Side-chain changes in a minibinder against a PaaI family thioesterase

An isoleucine on a β-strand, flanked by threonines, lay at the centre of the site studied on this PaaI family thioesterase from Alphaproteobacteria. All structures and effects on binding were computed estimates, presumably reasonable, and none was measured.

Target sequence, possibly one domain of the protein: MTNEEFVDLLNRHPQPCATTLGQTLITVDQEAGRALSTFVAKPEFCHSKIIVQGGFLTGMVDTVMTQALFAIMGLDFVVPTLELKVSFLAPANPGILRGEGEVLRHGKHIAFLEGTLFNEGGAKLVRASATVRIFPKPPRN

Starting 79-residue binder: SQFFNLKHIMRILRRVAANLVELVAARKGVSEEEMARKGKRILKGIRRRMKKAEAENGKFRMSDRQLIAALLEEKRALN

Folding the sequences together gives this model.
Amino acid sequence: MTNEEFVDLLNRHPQPCATTLGQTLITVDQEAGRALSTFVAKPEFCHSKIIVQGGFLTGMVDTVMTQALFAIMGLDFVVPTLELKVSFLAPANPGILRGEGEVLRHGKHIAFLEGTLFNEGGAKLVRASATVRIFPKPPRN
Amino acid sequence: SQFFNLKHIMRILRRVAANLVELVAARKGVSEEEMARKGKRILKGIRRRMKKAEAENGKFRMSDRQLIAALLEEKRALN
């Protein structure tokens, strides 16, 4: 499967949370384990007039990090997050945000991921790291 | 940076427009159908410009950086 075909597949079948976050996958690198996505930060995500709550930014960066892992491993896995550390570097406002995810290292059972969110102007809003567990998908009945 | 062909770029722009139409229609108090029609006109204009460039230069390519810039332009036009 080409990188472009992988992007098209994921965008045609988004997770419900990706729809909520206004997520669009832009590119992947299946060899390097990288993903680039955009998100739409809605006014409803704000805890004040114009400041997006950190929890929504956390969901965005977690999503793009996980997509980087799916890019390198494929989609026949369930990859629950075991630990997620998020640093909030600057306030975020409603608008289009950009996320970059990367697999630092993965084995059969565990992966280590990193991610960054940027505002429209290219300023860093979030830096995150994650440890995820890797399971084969269970068969459907 | 990766480079993309016109077909792939237009799929991305269409999806981002769909995500934005819902939000912008609610904010402006107009129907989603009306805003979706505006979005389609914007995308048709973008595609026309890019097809013209492709015809003049043989092959159209756009980096991921240029694609992000086009997405921001699309957002501004919907407002």

The binder's Ile12 and Leu67 rested on that isoleucine, target Ile26. The binder's first helix ran from target Glu4 and Asp8 across Thr24 to Val40, and its third helix reached target Leu36, Ile96 and Glu120. Each candidate was compared with the parent sequence, the best design up to that point.

Candidate 1. For Arg11 to Lys, the prediction was that binding stayed level, and the parent was kept. Arginine in the first helix had both packed against target Asp8 and formed a salt bridge with it. Lysine retained only the bridge, which suggested that positive charge was the main requirement.

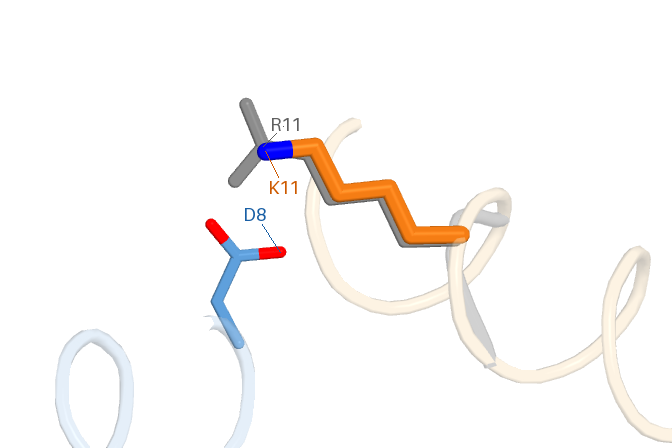
Arg11 to Lys beside target Asp8, with the old side chain gray, the new one orange and target residues blue. These views use one predicted model apiece and draw its polar contacts as dashes; the description keeps to bonds found in a majority of the models.

Candidate 2. Phe3 to Val, Arg15 to Gln and Asp64 to Leu, applied together, yielded a far looser predicted binder and were discarded. Phe3 had grazed target Glu4, and Asp64 had rested on target Leu36. Arg15 had hydrogen-bonded to the target backbone at Asn11 and Gln23 while lying against Asn11 and Thr24. No reliable complex emerged, and this candidate alone could not apportion the loss.

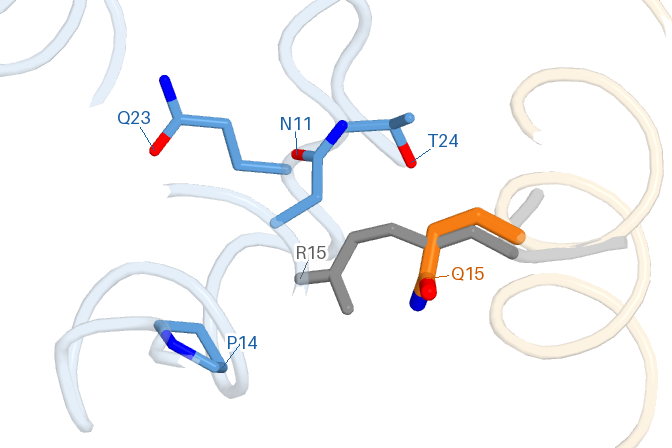
Arg15 to Gln near target Asn11, Pro14, Gln23 and Thr24.

Candidate 3. Introduced into the parent sequence, His8 to Asn loosened predicted binding and was dropped. The histidine ring in the first helix had covered target Glu4 and Val7. The variant could not be placed with confidence, but the smaller asparagine plausibly offered too little surface to this target helix.

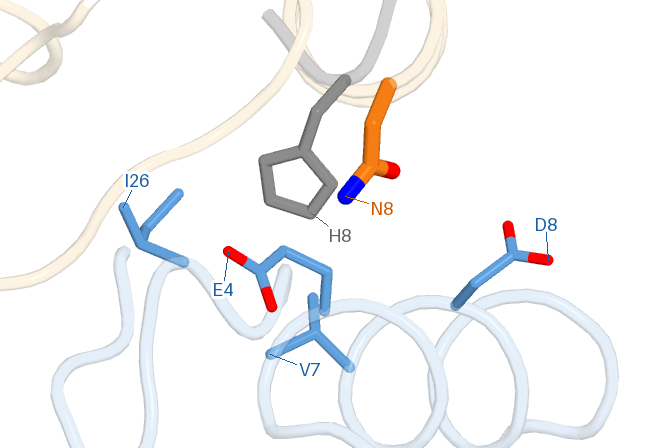
His8 to Asn near target Glu4, Val7, Asp8 and Ile26.

Candidate 4. With Arg15 to Gln alone, computed binding fell sharply, so arginine stayed. Again no dependable binding geometry was found. Glutamine, shorter and uncharged, probably could not reach the backbone carbonyls of target Asn11 and Gln23 while covering Thr24. This change was enough to account for a loss like that of candidate 2.

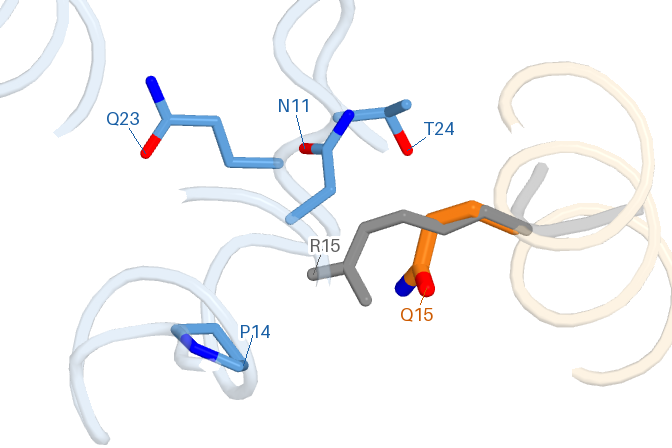
Arg15 to Gln with target Asn11, Pro14, Gln23 and Thr24.

Candidate 5. Leu72 to Phe produced a weaker binder in the model and was not retained. Leucine in the third helix had fitted against target Ile96 and Glu120. A rigid aromatic ring may have been too bulky there, although the variant's placement was too uncertain to show this.

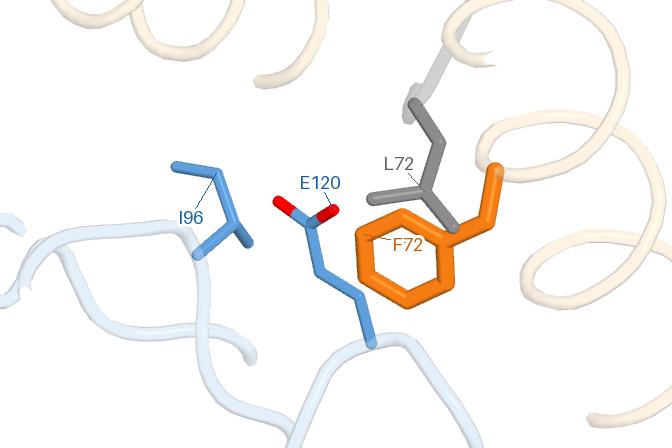
Leu72 to Phe beside target Ile96 and Glu120.

Candidate 6. Built into the parent together, Asp64 to Glu and Glu74 to Met tightened predicted binding, and both were carried forward. In the third helix, Glu64 kept the contact with target Leu36, and its extra methylene apparently let it pack against and hydrogen-bond to target Thr27. Position 74 had no persistent target contact in either form, and binder Asn19 lost its hydrogen bond to target Thr24. Glu64 offered the likelier explanation, but neither change was tested alone.

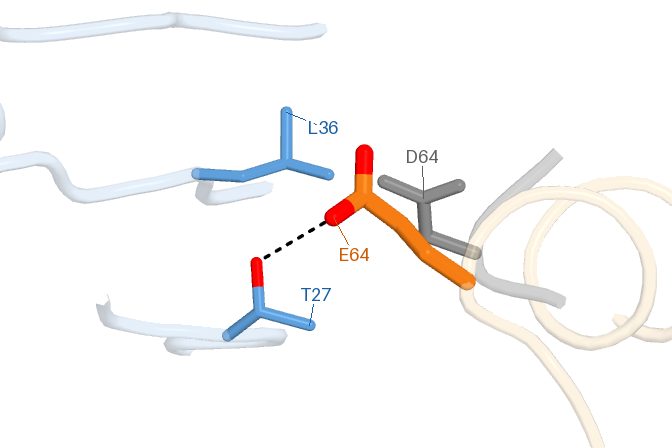
Asp64 to Glu beside target Thr27 and Leu36.

Candidate 7. The forecast for Lys75 to His was essentially unchanged binding, so the parent stood. Histidine still touched target Ile96 and replaced the salt bridge to target Glu120 with a hydrogen bond, suggesting that either polar partner could serve. Among other shifts, binder Asn19 regained its bond to target Thr24, while binder Leu20 lost contact with Ile96.

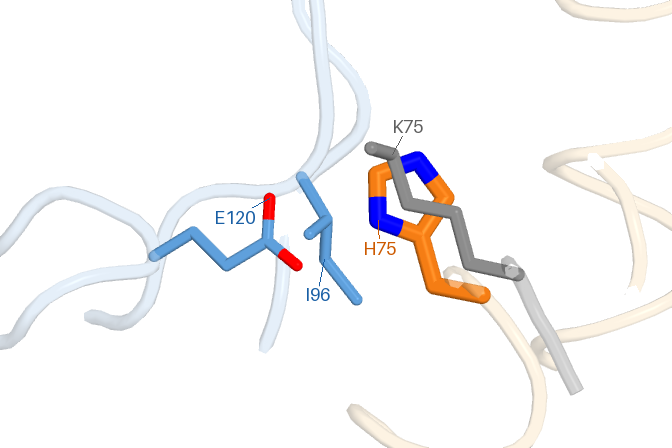
Lys75 to His beside target Ile96 and Glu120.

Candidate 8. Leu20 to Met gave a binder expected to hold the target less tightly, and it was set aside. From the first helix, leucine had spanned target Val40 and Ile96, whereas methionine met only Ile96. The branched side chain seemed to fill this hydrophobic patch better.

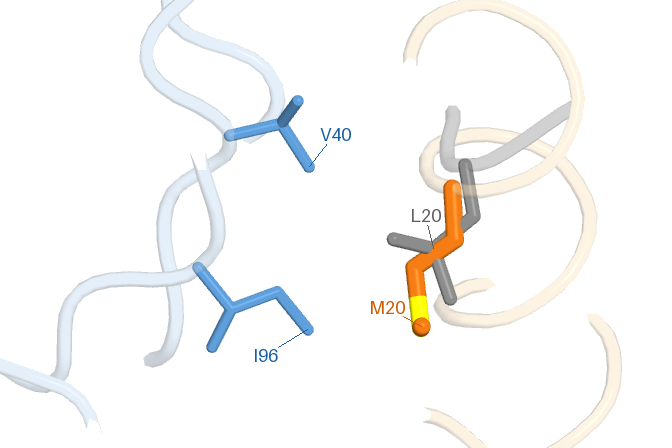
Leu20 to Met near target Val40 and Ile96.

Candidate 9. Placed in the parent sequence, Asn19 to Pro strengthened modelled binding and was adopted. Asparagine had touched target Gly22 and Val40, while proline kept only Val40. Binder Ile12 gained contact with target Thr24, but binder Arg15 lost hydrogen bonds to target Gln23 and Thr24, and binder Glu22 lost a salt bridge to target Lys42. Proline usually bends or strains a helix and may have reseated this one, but the contacts did not explain the gain.

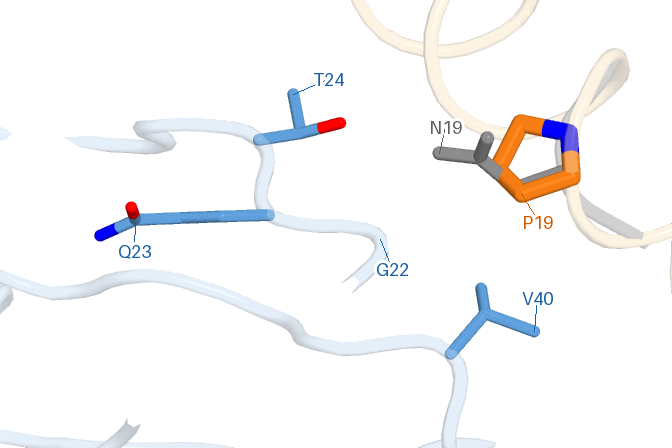
Asn19 to Pro near target Gly22, Gln23, Thr24 and Val40.

Candidate 10. For Gln2 to Leu, His8 to Phe and Leu71 to Ala combined, predicted binding was flat, and none was kept. Position 2 lost its hydrogen bond to the target backbone at Val28, and Ala71 gave up faint contacts with target Ile26, Thr38 and Ile96. Phe8 covered target Glu4 and Val7 as histidine had and added Asp8, while binder Ile12 and Arg15 stopped packing on target Thr24. Gains and losses may have cancelled.

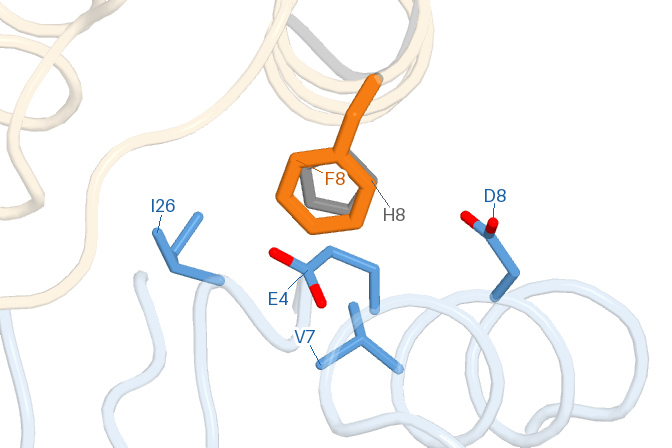
His8 to Phe near target Glu4, Val7, Asp8 and Ile26.

Candidate 11. Arg27 to Gln yielded a tighter predicted binder, which became the parent. Arginine in the first helix had made no lasting target contact, and glutamine only brushed target Pro94, too little to explain the result. Removing a charge from this strongly basic binder may have helped.

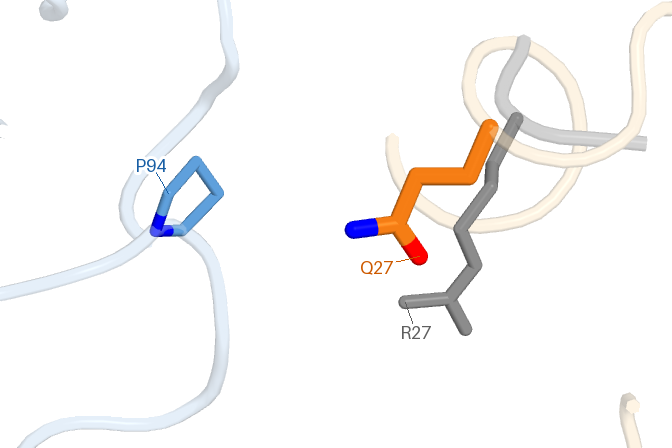
Arg27 to Gln near target Pro94.

Candidate 12. Made together, Phe4 to Ile, Ile46 to Met and Arg65 to Asp improved computed binding, and all were carried forward. On the binder's short strand, Ile4 lay against target Thr27 as phenylalanine had. Positions 46 and 65, in the second and third helices, made no steady target contact before or after. The contacts neither explained the gain nor singled out one change.

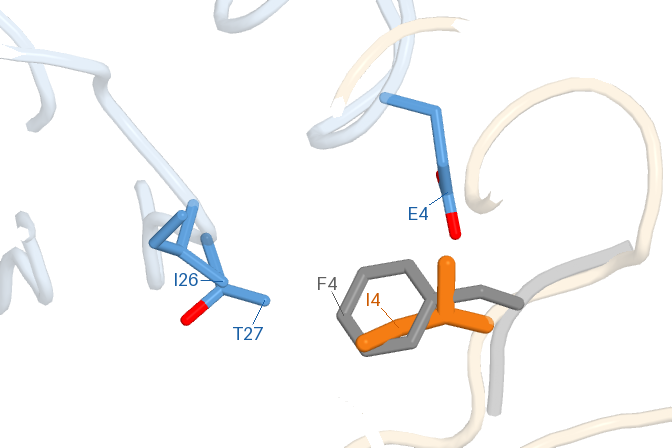
Phe4 to Ile near target Glu4, Ile26 and Thr27.

Candidate 13. Ala17 to Leu was predicted to leave binding about where it was, and alanine remained. Neither residue at this first-helix position engaged the target, so the added hydrophobic surface presumably had no partner there.

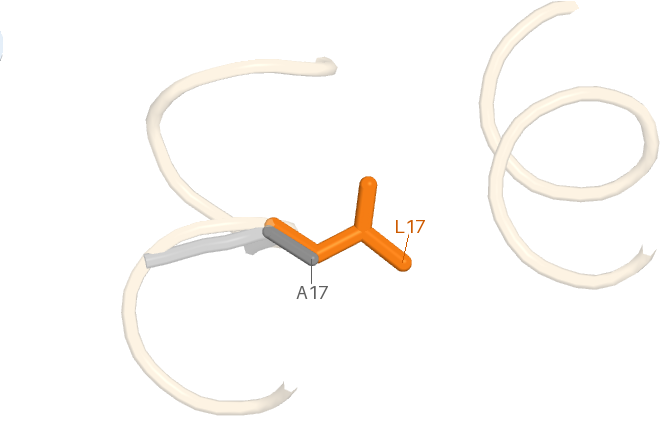
Ala17 to Leu, with no target residue close enough to draw.

Candidate 14. Leu71 to Ile gave a binder equivalent to the parent in the model and was not adopted. Light contacts from the third helix to target Ile26, Thr38 and Ile96 became firmer packing on Ile96 alone. Together with the alanine in candidate 10, this suggested a tolerant position.

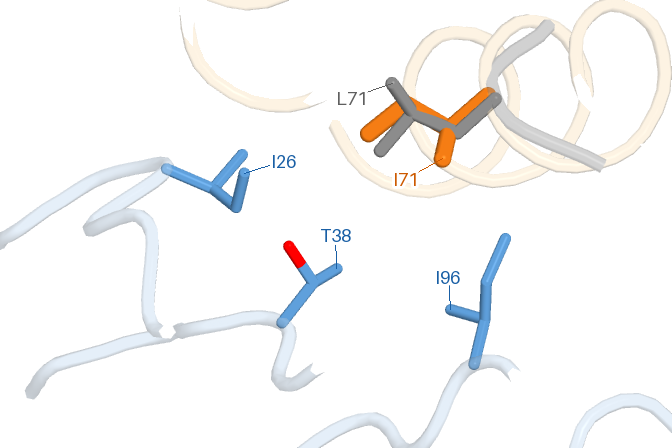
Leu71 to Ile near target Ile26, Thr38 and Ile96.

Candidate 15. Introduced together, Phe3 to Arg, Asn5 to Gly and Arg11 to Lys preserved predicted binding, leaving the parent in place. On the strand, Arg3 skimmed target Glu4 as phenylalanine had, and Gly5 came just within reach of it. Lys11 kept both the packing and the salt bridge with target Asp8, again suggesting that either basic residue sufficed.

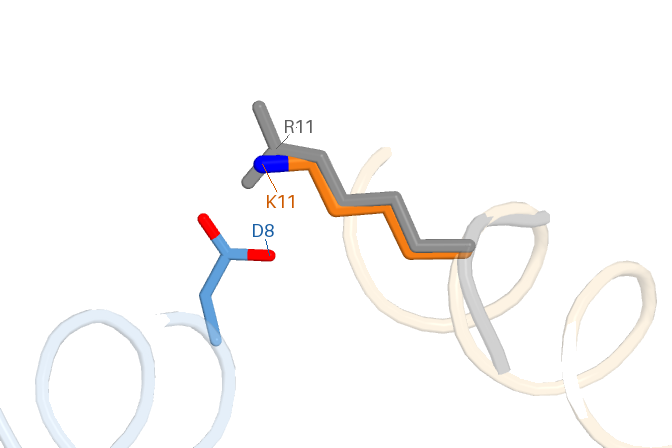
Arg11 to Lys beside target Asp8.

Candidate 16. For His8 to Lys, Val16 to Ser and Lys75 to Val together, the prediction was a large drop in binding, and all were discarded. Lys8 gained a salt bridge to target Asp8 but left Val7. Ser16 hydrogen-bonded to target Thr24 where valine had packed against it. Val75 lost the bridge to target Glu120 and scarcely reached it or Ile96, and binder Leu72 also lost Ile96. The new polar bonds apparently did not make up for what was lost, though no single change could be blamed.

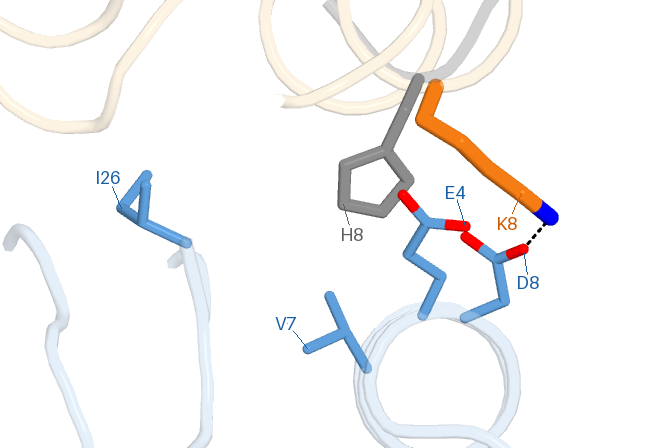
His8 to Lys near target Glu4, Val7, Asp8 and Ile26.

The best design overall was candidate 12, predicted to bind far better than the start and with a confidently modelled interface. It carried Ile4, Pro19, Gln27, Met46, Glu64, Asp65 and Met74.

Final sequence: SQFINLKHIMRILRRVAAPLVELVAAQKGVSEEEMARKGKRILKGMRRRMKKAEAENGKFRMSEDQLIAALLEMKRALN

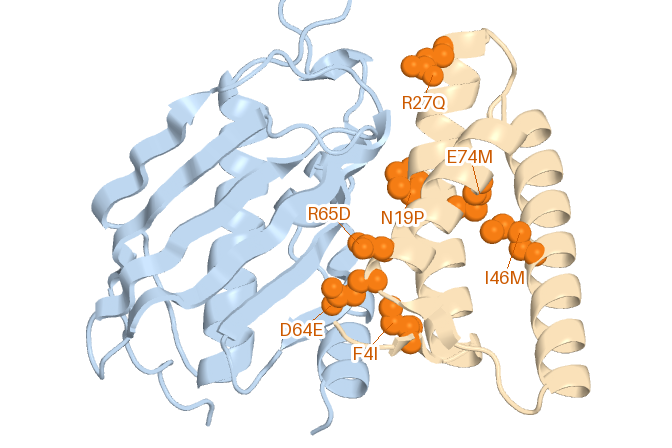
The final complex, with the target pale blue, the binder pale orange and side chains that differ from the start as orange spheres.

For this target, the predictions favored an aliphatic core, with binder Ile12, Val16 and Leu67 over target Thr24 and Ile26, and binder Leu20, Leu23 and Leu72 over target Val40 and Ile96. Around it, they favored arginine at binder position 15 to bond with the target backbone at Asn11, a ring at 8 against target Glu4 and Val7, and a basic residue at 11 for target Asp8. Lysine or histidine suited position 75, opposite target Glu120. Proline at 19 and glutamine at 27 each helped for reasons that stayed unclear, and glutamate at 64, reaching target Thr27, was part of a favored pair. The changes to avoid, by prediction, were glutamine at 15 above all, asparagine at 8, methionine at 20, phenylalanine at 72, and the combination of Lys8, Ser16 and Val75.